# Nanobody design against a Tetragenococcus HTH iclR-type protein

The target is an HTH iclR-type domain-containing protein from Tetragenococcus: MKKTKKINNRDLDVLEVLWNAEEALSANDIAEVSKISKNTVLPVLKNLLSQEYIQVDDVVLTGKTLTRKYLPAIDKEEFILNHYNINVDNLLTHFLAKDDDPEVIPKIEALIRKKKQQLKKEDKP

The starting nanobody, numbered sequentially along its chain: QVQLVESGGGLVQAGGSLRLSCAASGSISSSNAMGWYRQAPGKERELVAAIYPARRIKYADSVKGRFTISRDNAKNTVYLQMNSLKPEDTAVYYCNFKKLITSETPTSNQQYWGKGTPVTVSS

Folding the sequences together gives this model.
């Protein structure tokens, strides 16, 4: 269940750092990468954790101090779809206009075939 | 509380392939990671591959490009496709289920392990 607090630009900056990281990051790591002070990062992490957008992967001992390592709980694409009303025609038009990868078409076709199979199973309850 | 059943191990020639599967049942938390660890005789258990929420995947350096982990969330089942197997991949492979903490610092181990499935790669 989501809390009522909105997602602001600092929240997005921290999420972007986590989405781009190859491993779980501490608050210090996030502050260093984002160039946001740790004093600002800590409350952002608390709010993102309470809203279940991030999670604690591990707690590691750094010297005598226990340090939390964070991972995203939601990927970027799912986050965008949850927070914006996306027009599928416009999204696909812009994506295909920018993408020259020849493998993109077969991948999209496979996803469409999979969705068609799903809809046939849900045809009539 | 969480039960894990592995299958797919066995004996294979070097260069061959095996596919491991692990089904989780019981009290399955919504925020969890699943994966595979292995332990060769006389060595410590090491991570092979794991899938975390948000489609994040981690591989050991020694298996990158050869092993592929995948997951069917509807069945709570994780798979490990092992290609180009080498004698050094010989080990007992253990399925792992890790409950992830969303609001508080963990105070206890919330990991579950399968009984292990032996994999032997002959030269």
């Amino acid at each position: 269940m989501k809390k009522t607090k909105k997602i602001n630009n600092r929240d997005l900056d921290v999420l972007e750092v986590l989405w781009n990281a190859e491993e779980a990051l501490s608050a210090n790591d996030i502050a260093e990468v984002s160039k946001i002070s740790k004093n600002t990062v800590l409350p952002v992490l608390k709010n993102l954790l309470s809203q279940e957008y991030i999670q604690v992967d591990d707690v590691v001992l750094t010297g005598k101090t226990l340090t939390r390592k964070y991972l995203p709980a939601i990927d970027k694409e799912e986050f965008i779809l949850n927070h914006y009303n996306i027009n599928v025609d416009n999204l696909l038009t812009h994506f295909l206009a920018k993408d020259d990868d020849p493998e993109v078409i077969p991948k999209i076709e496979a996803l469409i075939r999979k969705k068609k199979q799903q809809l046939k199973k849900e045809d009539k309850p | 509380q969480v039960q894990l059943v592995e299958s797919g191990g066995g004996l294979v020639q070097a260069g061959g392939s095996l596919r491991l599967s692990c089904a989780a049942s019981g009290s399955i938390s919504s925020s969890n990671a699943m994966g595979w660890y292995r332990q060769a005789p006389g060595k410590e258990r090491e991570l092979v591959a794991a899938i975390y929420p948000a489609r994040r995947i981690k591989y050991a350096d020694s298996v990158k490009g050869r092993f592929t982990i995948s997951r069917d969330n509807a069945k709570n089942t994780v798979y490990l496709q092992m290609n180009s197997l080498k004698p050094e991949d010989t080990a007992v492979y253990y399925c792992n289920f890790k409950k992830l903490i969303t609001s508080e610092t963990p105070t206890s181990n919330q990991q579950y392990w399968g009984k292990g499935t032996p994999v032997t790669v002959s030269s």

All structures and binding effects here are computed predictions, not experimental findings.

## CDR1 and CDR2 at the target's strands

The first variant made S31D, Y52D and R55I in the starting design, which served as the reference, or best design so far. Binder Ser31 in CDR1 had hydrogen-bonded to target Gln55; in CDR2, Tyr52 had rested against target Asp57 and Leu71, and Arg55 had formed a salt bridge with target Asp75. The variant was expected to bind less tightly than the reference. It could not be placed reliably, but adding acids and removing a base plausibly suited this acidic surface poorly.

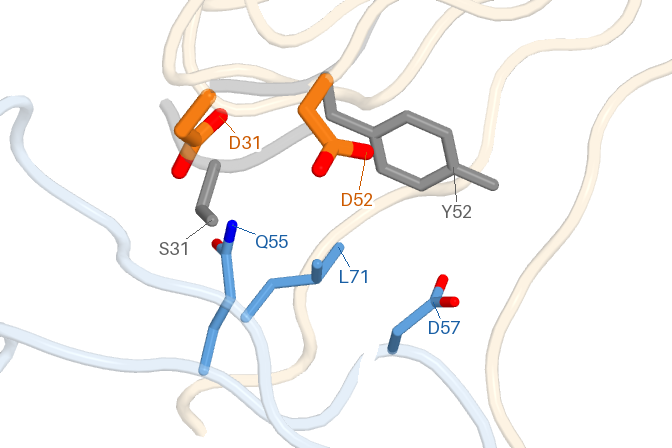
Y52D and S31D overlaid on the earlier pose near target Gln55, Asp57 and Leu71, with old side chains gray, new ones orange and target residues blue. Here and below, any dashes link polar atoms that lie close in one sampled model; the text follows the consensus of the predictions, so the two can differ.

## CDR3 around target Lys46 and Arg68

T107W replaced a CDR3 threonine that had no consistent contact with the target. It left predicted binding about unchanged, and the reference stood. The tryptophan found no lasting partner either, while binder Glu104 came near the like-charged target Glu52.

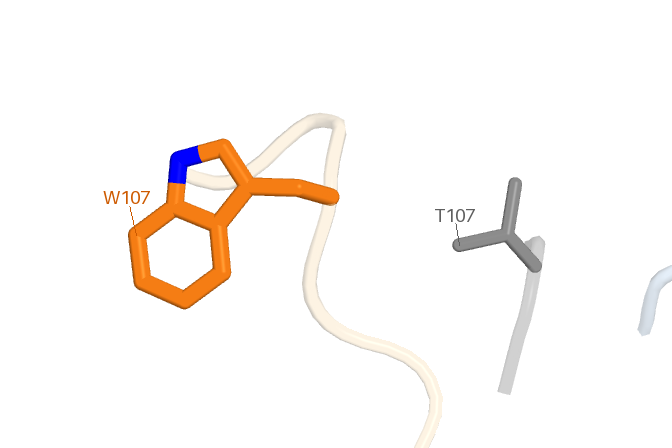
T107W, with the old binder overlaid on the new pose and no target residue near enough to draw.

P106S removed a CDR3 proline that only grazed target Val59. Following this edit, the binder was predicted to bind more tightly, and it became the reference. The backbone of Ser106 hydrogen-bonded to target Arg68, and binder Thr107 settled against target Leu66. Proline's ring restricts the backbone, so removing it probably let the loop fit this strand better.

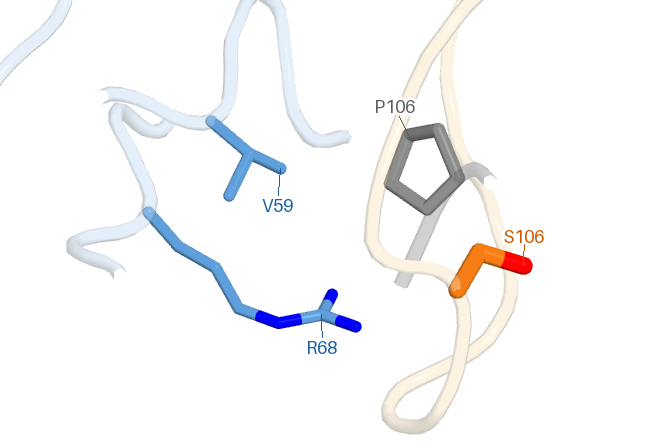
P106S beside target Val59 and Arg68.

Next came T102S, E104D and S106Y. Binder Thr102 had brushed target Leu49 and Gln55, Glu104 had lain against target Lys46 in a salt bridge, and the backbones of Glu104 and Ser106 had bonded to target Arg68. The change seemed to hurt predicted binding. Asp104 still touched Lys46 but lost the bridge, perhaps through its shorter reach. Tyr106 leaned on Arg68, yet binder positions 103, 104 and 106 all lost their backbone bonds to it. Ser102 made only glancing contacts, and a new bond from binder Asn109 to the target Val56 backbone apparently did not compensate.

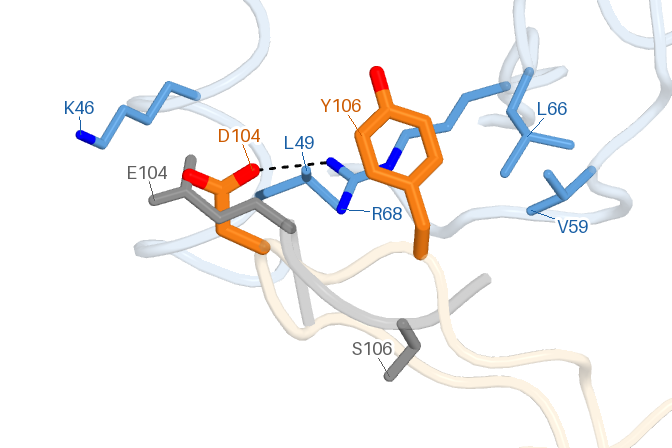
E104D and S106Y among target Lys46, Leu49, Val59, Leu66 and Arg68.

A54G, K98I and S106T spanned CDR2 and CDR3. Binder Ala54 had touched target Ile74 and Asp75, Lys98 had paired with target Asp57, and Ser106 had bonded to target Arg68. The modelled interaction lost much strength against the reference. No dependable pose emerged; losing the lysine's charge was one possible cause among the three edits.

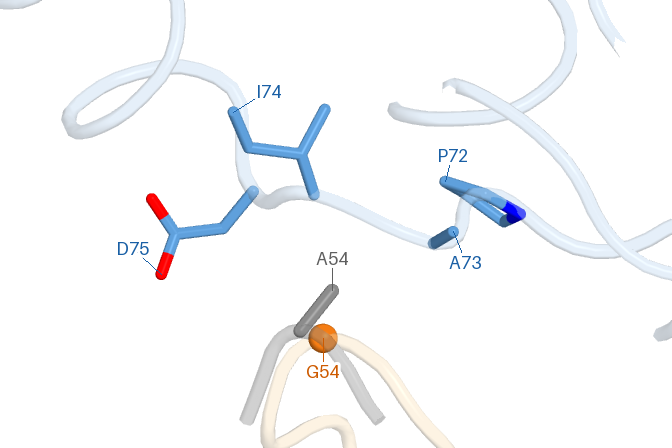
A54G overlaid on the earlier pose near target Pro72, Ala73, Ile74 and Asp75.

E104I altered only the binder glutamate that paired with target Lys46 and bonded through its backbone to target Arg68. Predicted binding went down relative to the reference. Ile104 kept the backbone bond and lay against target Lys46 and Leu49, but the salt bridge was gone, as was binder Thr107's contact with target Leu66. As with aspartate, touching Lys46 seemed a poor substitute for pairing with its charge.

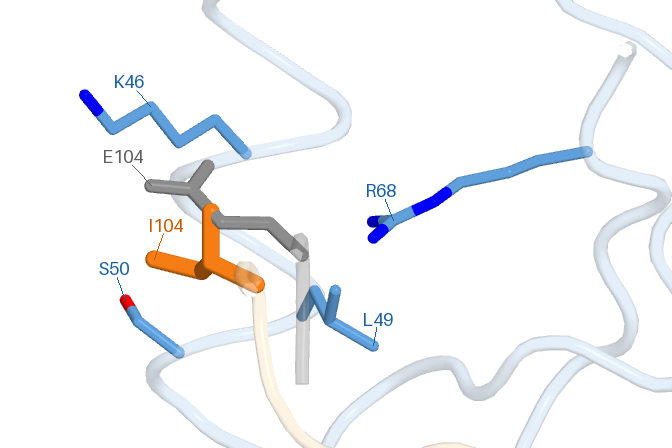
E104I among target Lys46, Leu49, Ser50 and Arg68.

Another variant combined I101Y, S103V and E104P. Binder Ile101 had nestled against target Val56, their backbones hydrogen-bonded; Ser103 and Glu104 had held target Arg68, and Glu104 also target Lys46. This variant was expected to bind far less tightly than the reference. Its placement was uncertain, though added bulk and a rigid proline could have distorted the loop.

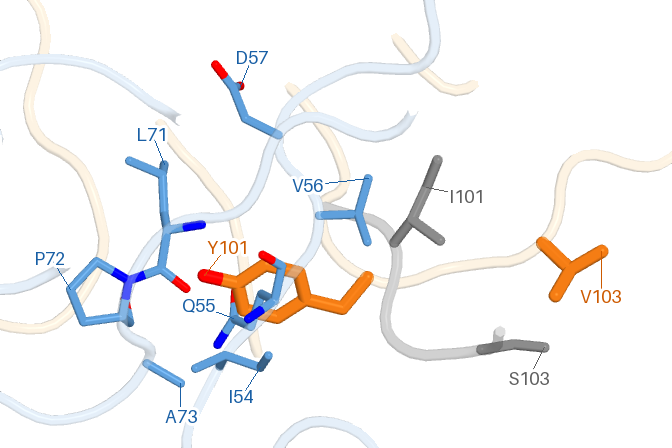
I101Y and S103V overlaid on the earlier pose near target Gln55, Val56, Asp57 and Leu71.

R55K, S103A and S106N changed the binder's partner for target Asp75 and two serines whose backbones bonded to target Arg68. Together they greatly weakened predicted binding. Lys55 preserved the salt bridge, but Ala103 merely skimmed target Leu49 and Asn106 made no lasting contact. Binder Glu104 and Thr107 also lost their packing against target Lys46 and Leu66, respectively. The damage appeared to lie in CDR3, suggesting that side chains help position even backbone bonds.

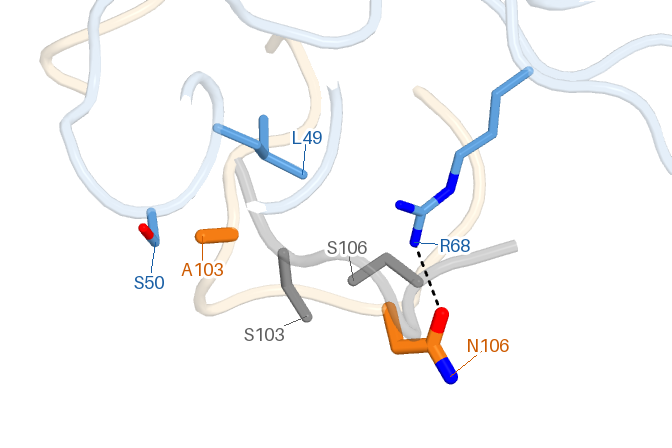
S103A and S106N near target Leu49, Ser50 and Arg68.

P53S, S106E and T107W were then made together. Binder Pro53 had rested on target Gln55, Ser106 had bonded to target Arg68, and Thr107 had touched target Leu66. Following these edits, the binder was predicted to bind more tightly, and this variant became the reference.

Glu106 kept the backbone bond, and Trp107 lay against both Leu66 and Arg68. Binder Tyr52 gained a hydrogen bond to target Asp57, while binder Lys98 and Asn109 bonded to the backbones of target Asp57 and Val56, respectively. Ser53 had no stable contact, binder Ala54 left target Ile74 and Asp75, and binder Arg56 left target Pro72. Tryptophan had done nothing beside Pro106, so its fit probably depended on the surrounding loop, although no edit could take sole credit.

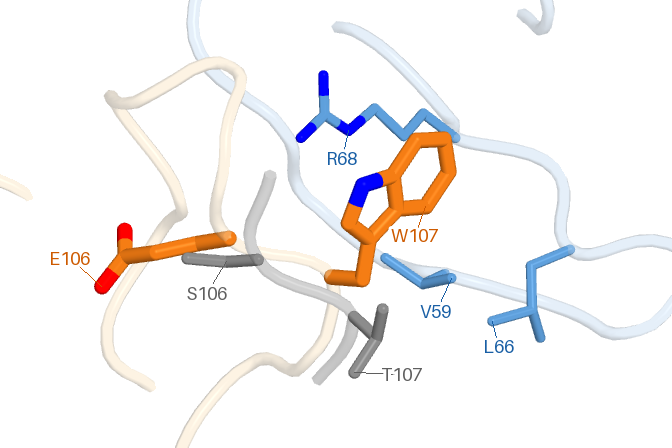
T107W and S106E beside target Val59, Leu66 and Arg68.

S103W replaced the small binder serine whose backbone bonded to target Arg68. The change seemed to hurt predicted binding badly. No trustworthy pose was found, but the large ring may have crowded the loop. Size alone would not explain the earlier variant containing alanine, so serine's hydroxyl might also have mattered.

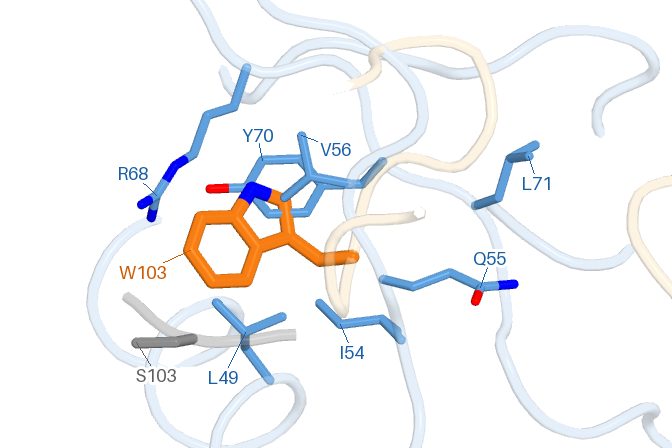
S103W overlaid on the earlier pose near target Leu49, Val56, Arg68 and Tyr70.

## The strand from target Gln55 to Val59 and its neighbours

Y52D was now tested alone, replacing the binder tyrosine that hydrogen-bonded to target Asp57 and lay against it and Leu71. The computed interaction was far weaker than the reference's. The complex could not be modelled with confidence. Aspartate probably both removed the aromatic packing and repelled Asp57, which also fitted the first variant's result.

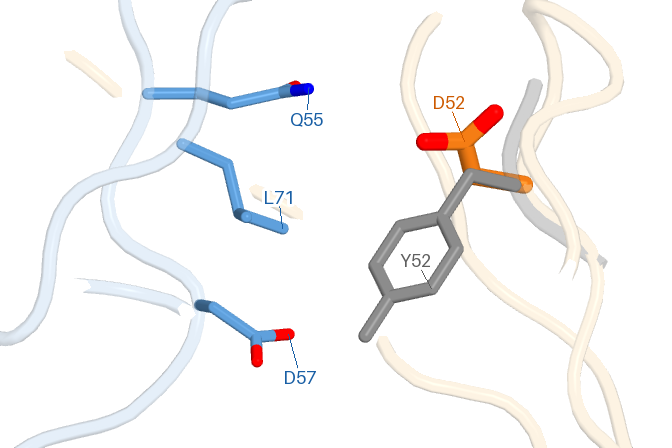
Y52D overlaid on the earlier pose near target Gln55, Asp57 and Leu71.

L100K, T105E and N109S all fell in CDR3. Binder Leu100 had rested on target Gln55, Thr105 had grazed target Arg68, and Asn109 had bonded to the target Val56 backbone. Predicted binding dropped sharply against the reference. Without a reliable pose the cause remained open, though lysine may have packed poorly and serine may have been too short.

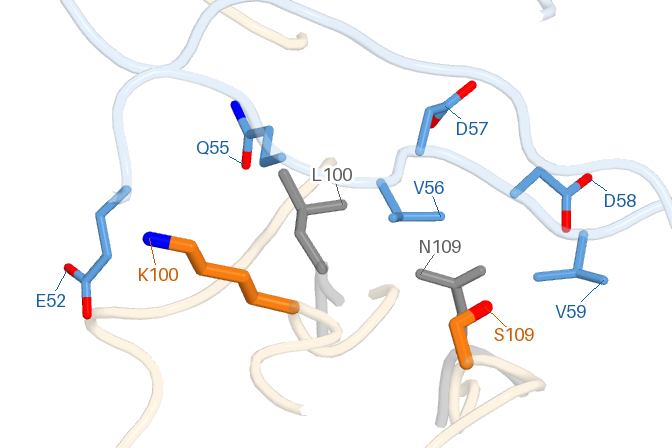
L100K and N109S near target Glu52, Gln55, Val56, Asp57, Asp58 and Val59.

W107A removed the binder ring that covered target Leu66 and Arg68. The variant was expected to bind much less tightly than the reference. Ala107 only brushed target Val59, binder Ser103 lost its bond to Arg68, and binder Glu104 lost its salt bridge with target Lys46. In this setting, the tryptophan apparently braced the loop as well as supplying contact surface.

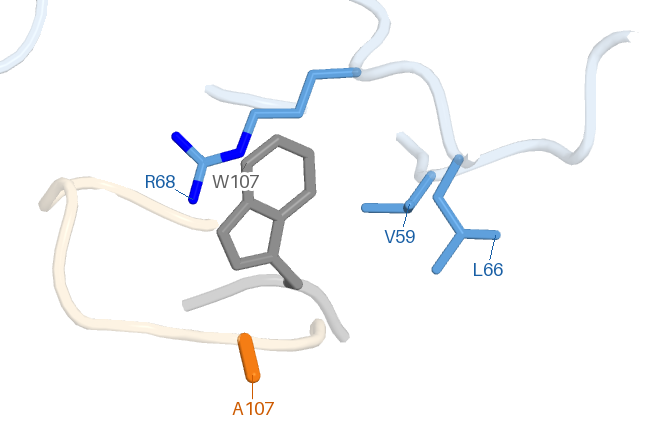
W107A beside target Val59, Leu66 and Arg68.

R55K, R56A and K98R edited basic residues of the binder. Arg55 had paired with target Asp75, Arg56 had bonded to the target Ala21 backbone and touched target Leu71, and Lys98 had held target Asp57 by its side chain and backbone. The edits greatly weakened predicted binding, leaving no credible pose. Since Lys55 had kept its bridge earlier, suspicion fell on truncating Arg56 or reshaping the charged group at position 98.

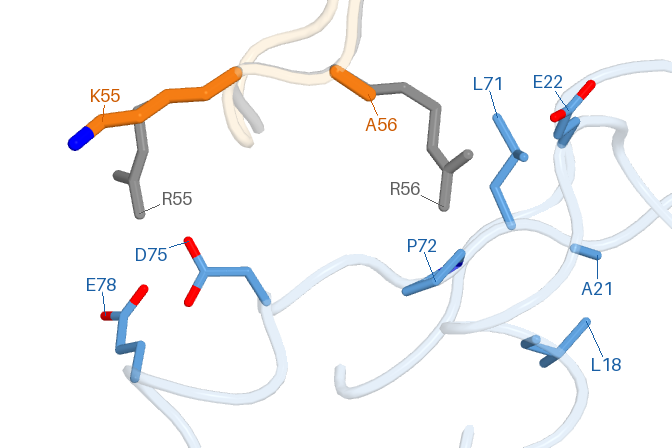
R56A and R55K overlaid on the earlier pose near target Leu18, Ala21, Leu71 and Asp75.

A54Y, W107I and N109H came next. Binder Ala54 no longer had a regular partner, Trp107 covered target Leu66 and Arg68, and Asn109 bonded to the target Val56 backbone. Following these edits, the binder was predicted to bind far less tightly. Its position was unresolved. Losing the tryptophan ring was a plausible cause given W107A, but either other edit could have contributed.

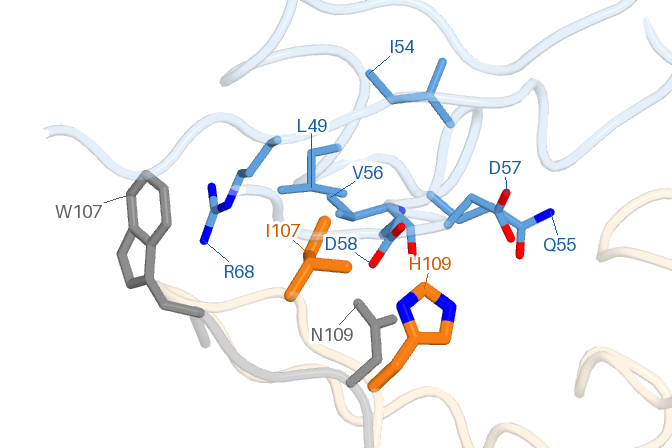
N109H and W107I overlaid on the earlier pose near target Gln55, Val56, Asp57 and Arg68.

L100R changed only the binder leucine lying against target Gln55. It seemed to do substantial harm to predicted binding, and no convincing pose resulted. Together with the variant containing lysine, this suggested that the site suited compact nonpolar packing over a long cation, despite the target's nearby acids.

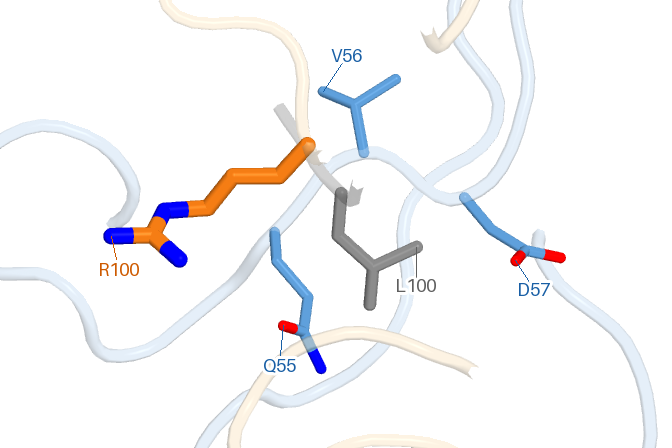
L100R overlaid on the earlier pose near target Gln55, Val56 and Asp57.

I101Y, S103I and E104S revisited binder Ile101 on target Val56, Ser103 on target Arg68, and Glu104 on both Arg68 and target Lys46. The modelled interaction lost considerable strength against the reference. No pose was secure enough to interpret, but the result agreed with the single edits that had enlarged position 103 or neutralized position 104.

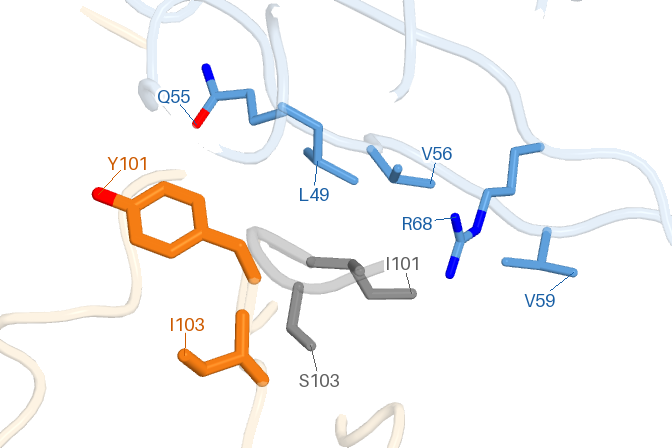
I101Y and S103I overlaid on the earlier pose near target Leu49, Gln55, Val56, Val59 and Arg68.

L100R, I101V and E106G altered the binder residues meeting target Gln55, Val56 and Arg68, respectively. Predicted binding fell far below the reference, with no well-defined pose. L100R had been similarly damaging alone, so little could be inferred about the valine or glycine.

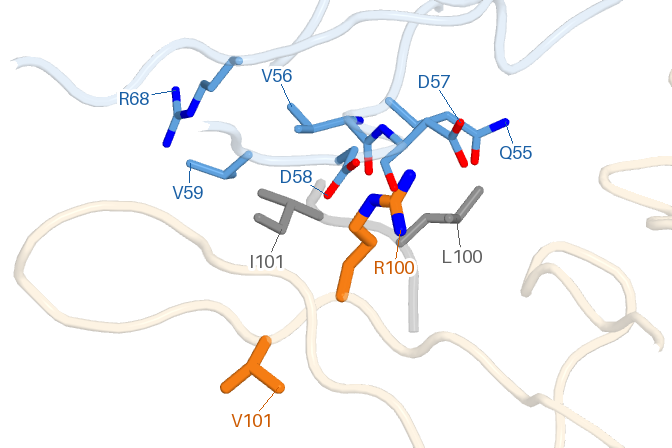
L100R and I101V overlaid on the earlier pose near target Gln55, Val56, Asp57 and Arg68.

## The whole interface

The best design arose from P106S followed by P53S, S106E and T107W, leaving Ser53, Glu106 and Trp107 as its differences from the start. It was predicted to bind far better than the starting nanobody, with moderate confidence in the interface.

Its sequence: QVQLVESGGGLVQAGGSLRLSCAASGSISSSNAMGWYRQAPGKERELVAAIYSARRIKYADSVKGRFTISRDNAKNTVYLQMNSLKPEDTAVYYCNFKKLITSETEWSNQQYWGKGTPVTVSS

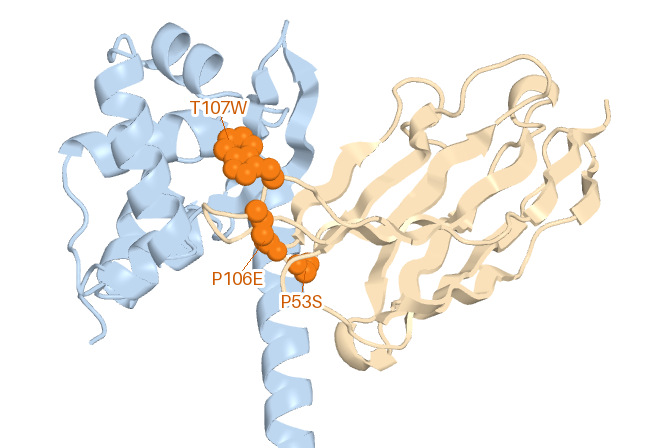
The final complex, with the target pale blue, the binder pale orange and side chains that differ from the start as orange spheres.

The predictions favored a binder gripping the target's strands. Binder Tyr52 offered a ring and hydroxyl to target Asp57, Lys98 supplied a countercharge, and nonpolar Leu100 covered target Gln55. Binder Ile101 and Asn109 bonded to the target Val56 backbone. In CDR2, basic residues at 55 and 58 paired with target Asp75 and Glu23, and Arg56 reached target Ala21. Of these positions, only 52 and 100 were tested singly.

Around target Arg68, the predictions favored backbone bonds from binder positions 103, 104 and 106. That arrangement went with serine at 103, a glutamate at 104 reaching target Lys46, serine or glutamate at 106, and, in the final setting, tryptophan at 107 over target Leu66 and Arg68. They disfavored an acid at 52, a long cation at 100, bulk at 103, loss of the charge at 104, proline at 106 and trimming the ring at 107.